# Side-chain replacements in a minibinder against a Solobacterium IrrE N-terminal-like domain-containing protein

Target sequence: MEMFQYKKYFDEYCEENKLSLSLSYTMPCGYETAYGTFDLNLQTIFINKNLLKDKEEFEQAFYLFHELRHAVQYINPQSFNDIINESLSYIIMYDGTCYKQVGDKYYKYKINGDEEFLKNLYVSQPYEMDANEYAYKKVSELMGFSKELEQLYHSWIPKRRISNETYRLIYKEIDKGINE

Starting binder sequence: GAIEVTLEELLYDFLEYLVASGQKKPLKFKGLEKYDEEFKKVTEMAKKNPRKAAKMMLKVLNKLTKDQRFYVVPYVFQGPRAFSKDVFRRKPQ

The target was an IrrE N-terminal-like domain-containing protein from Solobacterium, possibly a single domain of it, and the binder had 93 residues. The binder's N-terminal segment paired through its backbone with the target strand carrying Tyr106 and Lys108. Its first helix lay against target Met93 and Tyr99, and the following loop met the target loop around Cys29. Its fourth helix supplied most of the interface, reaching target Tyr31, Ile91, Tyr122 and Trp156, among others.

All structures and all gains, losses and ties described here were computed, not measured. Each mutant was compared with the reference, meaning the best design up to that point, and replacements always refer to the binder.

## The N-terminal segment and the loop after the first helix

The mutant p.Gly1Tyr + p.Tyr17Leu left predicted binding about the same. Binder Tyr1 kept the backbone hydrogen bond to target Glu173 and added packing against Lys176 and Gly177. At binder position 17, tyrosine had rested on target Met93 and hydrogen-bonded to Asp95, whereas leucine only grazed Met93. A gain at one site may have offset a loss at the other, and the starting design remained the reference.

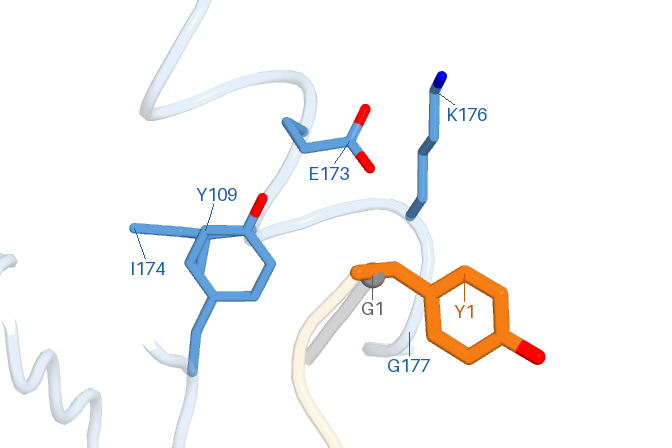
The p.Gly1Tyr replacement near target Glu173, Lys176 and Gly177, with the old side chain in gray, the new one in orange and target residues in blue. Throughout, dashed lines are the polar contacts of just the one model drawn; the discussion ignores those that don't recur across predictions.

With p.Gln23Ser, predicted binding was stronger. Serine made the same hydrogen bonds as glutamine, to target Glu32 and the backbone of Gly30. Nearby, binder Lys25 gained a hydrogen bond to the backbone of target Met27 and packing against Cys29. The shorter side chain probably let the two loops settle closer without giving up polar contacts. This mutant became the reference.

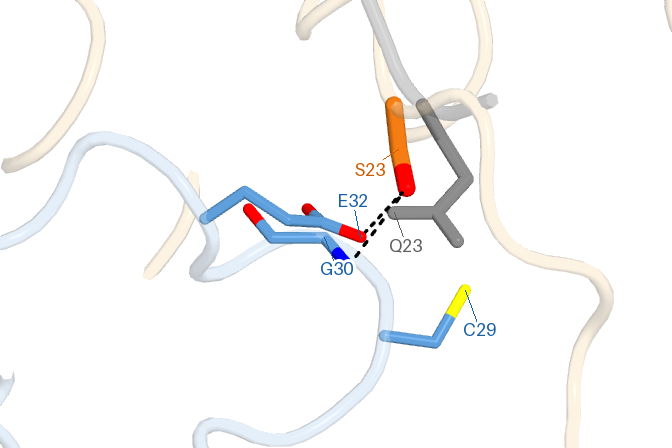
The p.Gln23Ser replacement beside target Cys29, Gly30 and Glu32.

The calculation was indifferent to p.Ile3Glu, which was not kept. Both residues bonded to target Lys108 backbone to backbone, an interaction that asks little of the side chain and may explain the tolerance. Elsewhere, binder Val87 lost contact with target Tyr94 at no evident cost.

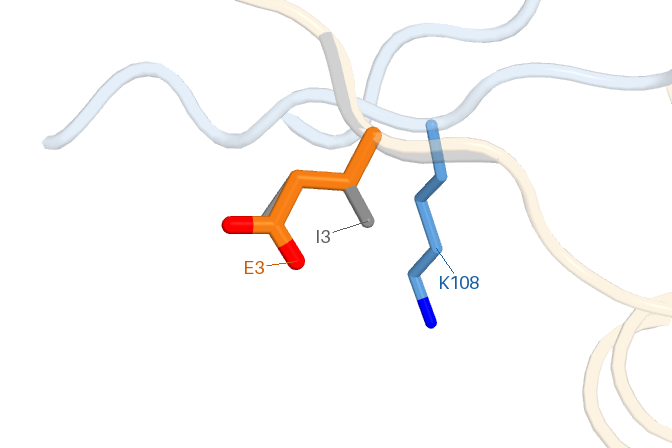
The p.Ile3Glu replacement next to target Lys108.

## The helices and the C-terminal end

The pair p.Leu10Lys + p.Asp86Glu was disfavored by the calculation. Binder Leu10 had lain against target Tyr99 and Tyr106, but lysine retained only Tyr99. Binder Asp86 had hydrogen-bonded to the backbone of target Ala34, while the longer glutamate leaned on Thr33 instead. The binder also shifted, and its Tyr17 lost hold of target Met93 and Asp95. Either a charge in an aromatic patch or an overlong acidic side chain could have been responsible, and neither was carried forward.

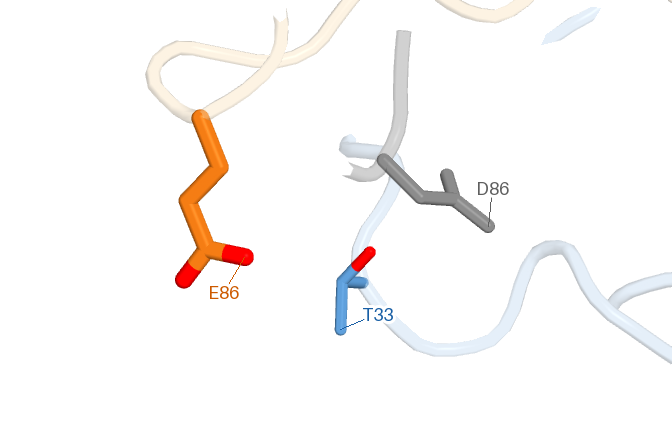
The p.Asp86Glu replacement near target Thr33, with the old binder overlaid on the new pose.

Predicted binding became stronger with p.Pro92Phe. Proline, at the end of the fourth helix, had made no lasting contact, whereas phenylalanine lay against target Glu115 and Lys119. Charged side chains have hydrocarbon stems, and covering these with a ring plausibly supplied the gain. Although binder Lys25 lost its recently acquired contacts, Phe92 joined Ser23 in the reference.

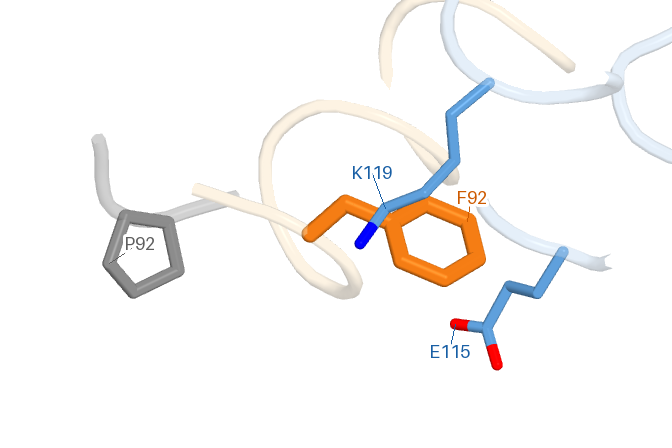
The p.Pro92Phe replacement with target Glu115 and Lys119, the old binder superposed on the new pose.

For p.Phe88Arg, predicted binding was weaker. Binder Phe88 had nestled among target Lys119, Tyr122 and Val123, while arginine merely brushed Trp156. Binder Lys85 also lost its hydrogen bond to target His66 and its salt bridge to Glu128. This largely nonpolar patch apparently suited a ring better than a flexible, charged chain, and Phe88 stayed.

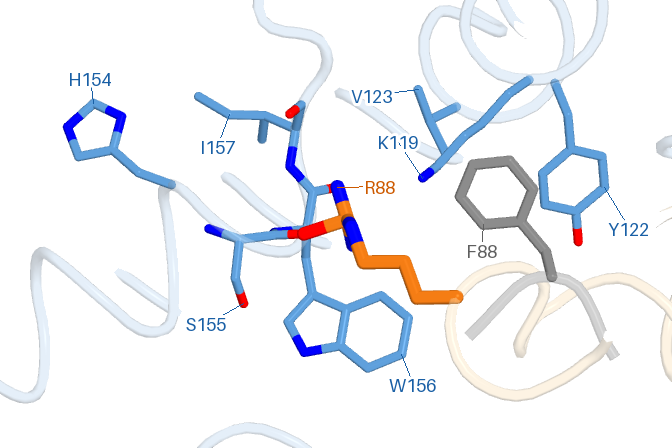
The p.Phe88Arg replacement among target Lys119, Tyr122, Val123 and Trp156.

## The target's strands and its Cys29 loop

The calculation strongly disfavored p.Glu4Trp + p.Leu27Trp. Each tryptophan kept its predecessor's partners: target Lys105 and Tyr107 for position 4, and Cys29 for position 27. Binder Tyr75, however, lost its hydrogen bond to the backbone of target Cys29 and its packing against Tyr31, touching Asp39 instead. Extra bulk may have disturbed the fit around this loop, but the contacts did not fully explain so large a drop. The reference was unchanged.

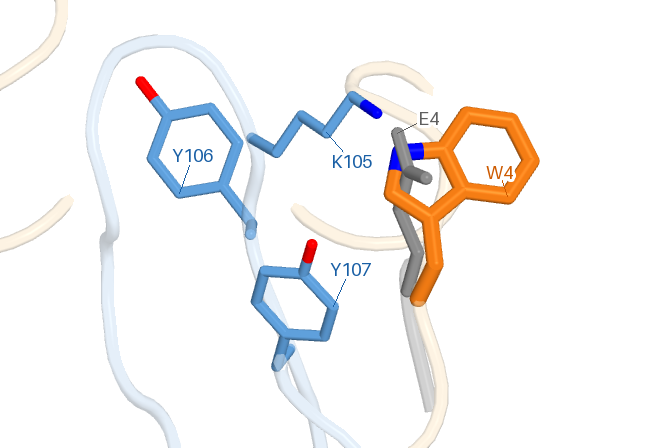
The p.Glu4Trp replacement beside target Lys105, Tyr106 and Tyr107.

Adding a hydroxyl through p.Phe83Tyr made predicted binding weaker. Phenylalanine had lain against target Gly30 and Tyr31, whereas tyrosine packed against and hydrogen-bonded to Tyr94. Binder Ser23 and Arg81 also lost packing against target Gly30 and Tyr127, respectively. The new hydrogen bond seemingly did not repay the lost packing, and Phe83 was retained.

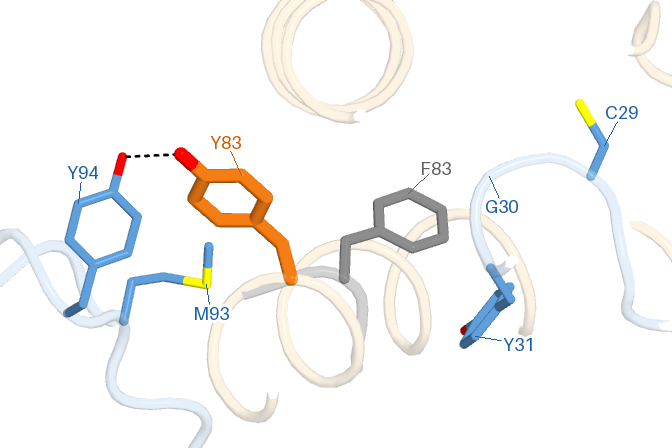
The p.Phe83Tyr replacement with target Gly30, Tyr31, Met93 and Tyr94.

The combination p.Phe77Trp + p.Phe83Asn was disfavored by the calculation and set aside. Binder Trp77 kept most of phenylalanine's partners on the target strands but lost Ile91. The small, polar Asn83 still touched target Tyr31 but no longer Gly30. Both sites gave up packing, so the cost could not be assigned to either alone.

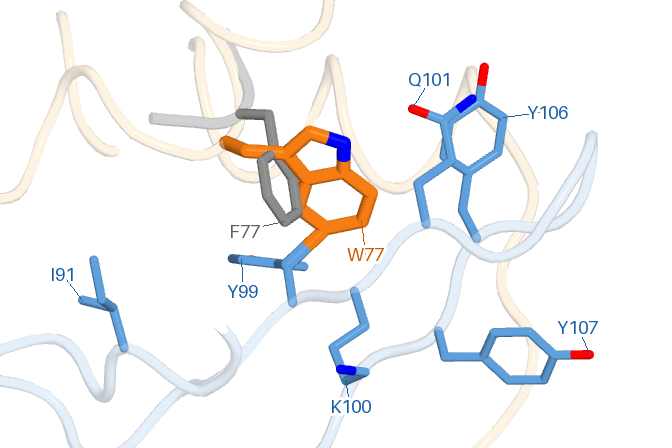
The p.Phe77Trp replacement among target Ile91, Tyr99, Lys100, Gln101 and Tyr106.

Little changed in predicted binding with p.Ile3Trp + p.Glu4Ile. Binder Trp3 preserved the backbone pairing and added packing against target Lys108 and Tyr109, while Ile4 touched Lys105 and Tyr107 as glutamate had. Extra contact along this stretch appeared to be worth little, and the reference stood.

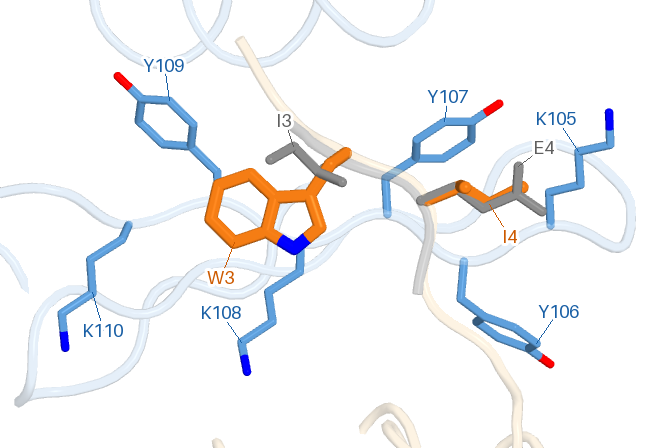
The p.Ile3Trp + p.Glu4Ile replacements along the target segment from Lys105 to Lys110.

The calculation favored p.Val5Leu + p.Gly79Phe. Binder Leu5 kept valine's contacts with target Tyr106 and Lys108 and also reached Tyr99. Binder Gly79 had scarcely met target Tyr31, whereas phenylalanine covered both Gly30 and Tyr31. Meanwhile, binder Tyr17 switched its hydrogen bond from target Asp95 to Tyr99. A ring in place of a helical glycine could both fill a gap and steady the helix, though this mutant did not separate the two replacements. Both entered the reference.

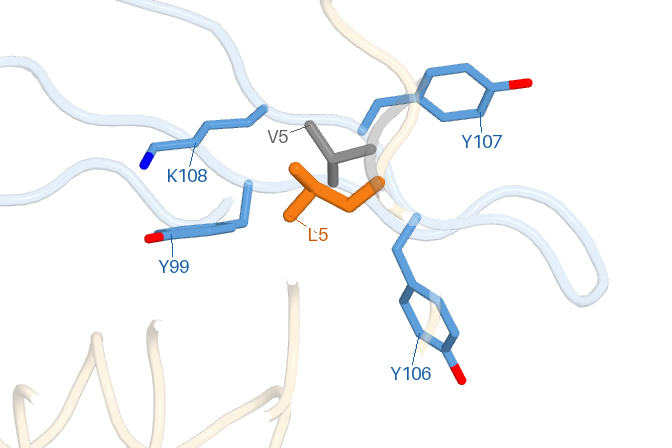
The p.Val5Leu replacement near target Tyr99, Tyr106, Tyr107 and Lys108.

Predicted binding was far weaker with p.Leu5Tyr + p.Phe77His. Binder Tyr5 retained leucine's contacts and added target Tyr107. The smaller, more polar His77 lost target Ile91 and Tyr99, and binder Arg81 lost both its hydrogen bond and its packing with target Tyr127. Poorer hydrophobic coverage at position 77 was a plausible cause, although crowding by Tyr5 could not be excluded. Neither replacement was kept.

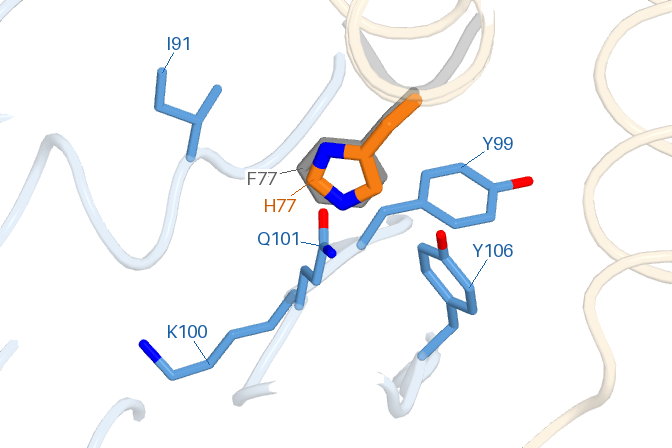
The p.Phe77His replacement with target Ile91, Tyr99, Lys100, Gln101 and Tyr106.

## Around target Met93 and Tyr99

The mutant p.Tyr17Glu + p.Gln93Phe showed weaker predicted binding and was dropped. Binder Tyr17 had touched target Met93 and Tyr99 and hydrogen-bonded to the latter, while glutamate found no stable partner. Binder Gln93 had hydrogen-bonded to target Ser155 and rested against Trp156, but phenylalanine lay against Tyr31 in a shifted pose. Either loss could have mattered, and the earlier tie with Leu17 cautioned against treating Tyr17 as indispensable.

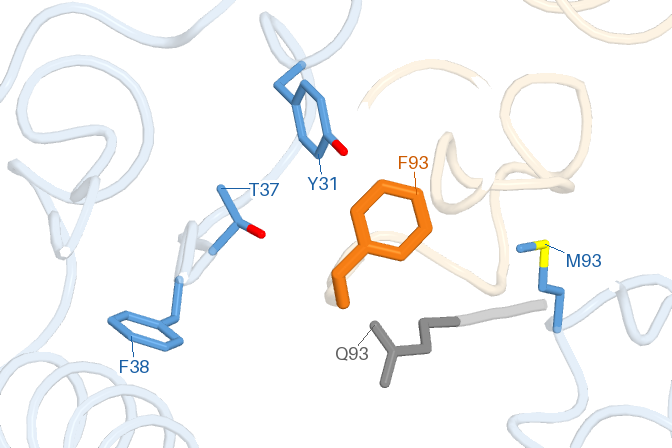
The p.Gln93Phe replacement with target Tyr31, Thr37, Phe38 and Met93, the old binder overlaid on the new pose.

Together, p.Pro74Ser + p.Pro80Ile gave stronger predicted binding. Binder Ser74 hydrogen-bonded to target Asn41, which proline had only skimmed. Binder Ile80 kept proline's contacts with target Met93 and Tyr99 and extended to Ile91. Proline lacks the backbone amide hydrogen used in helical hydrogen bonds, so its removal may also have helped the fourth helix. Both replacements were carried forward, with their separate contributions unknown.

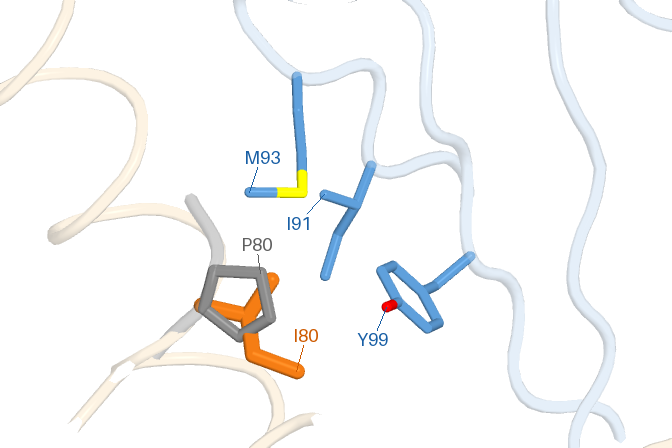
The p.Pro80Ile replacement beside target Ile91, Met93 and Tyr99.

The pair p.Glu4Gln + p.Leu5Val was neutral in the calculation, leaving the reference in place. Binder Gln4 kept target Lys105 and Tyr107 as partners, and Val5 lost Tyr99 while preserving the backbone pairing. Unless glutamine masked a loss, this suggested that Phe79 had contributed more than Leu5 to their joint gain. The tolerance of glutamine and isoleucine at position 4 also cast suspicion on Trp27 in the double tryptophan mutant, without isolating it.

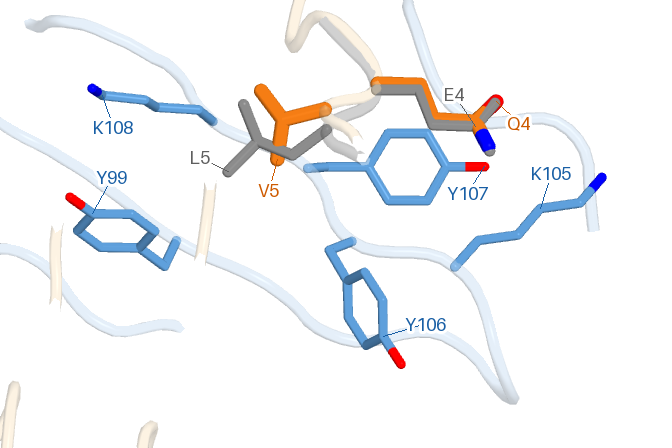
The p.Glu4Gln + p.Leu5Val replacements near target Tyr99, Lys105, Tyr106, Tyr107 and Lys108.

## The whole interface

The best design carried p.Val5Leu + p.Gln23Ser + p.Pro74Ser + p.Gly79Phe + p.Pro80Ile + p.Pro92Phe. Its predicted binding was far stronger than that of the start, and its interface was modelled with confidence.

Final binder sequence: GAIELTLEELLYDFLEYLVASGSKKPLKFKGLEKYDEEFKKVTEMAKKNPRKAAKMMLKVLNKLTKDQRFYVVSYVFQFIRAFSKDVFRRKFQ

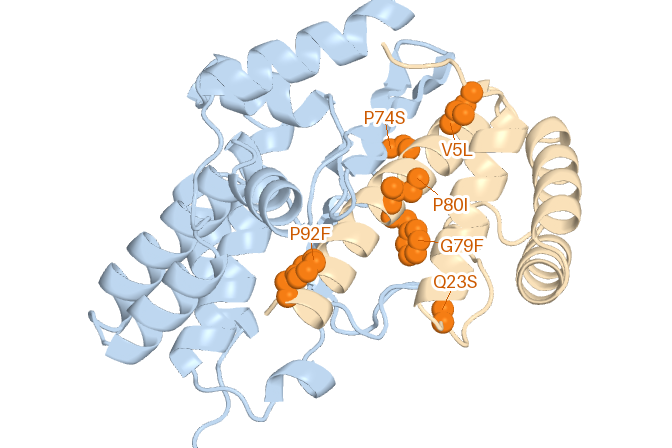
The final complex, with the target in pale blue, the binder in pale orange and side chains that differ from the start as orange spheres.

The predictions favored a fourth helix with well-fitted hydrophobic side chains: Phe77 and Ile80 over target Ile91 and Tyr99, Phe79 against Gly30 and Tyr31, and Phe88 and Phe92 along the target helix bearing Lys119. Binder position 83, which ended up against target Met93, preferred phenylalanine to tyrosine. Small polar residues suited the target's loops, with binder Ser23 bonding to Gly30 and Glu32, and binder Ser74 to Asn41. The evidence was clearest at positions 23, 83, 88 and 92, each of which was changed alone.

Binder Arg81 hydrogen-bonded to target Tyr74 and Tyr127, and binder Lys85 formed a salt bridge with target Glu67, but neither was varied. The N-terminal segment held on through backbone pairing and accepted several different side chains.

The predictions argued against arginine at position 88 and an added hydroxyl at 83. With less certainty, because the replacements came in pairs, they also disfavored charge at 10 or 17, tryptophan at 27, histidine or tryptophan at 77, a longer acid at 86 and phenylalanine at 93. Overall, they favored covering unused target surface while preserving the aromatic packing and polar anchors of the fourth helix.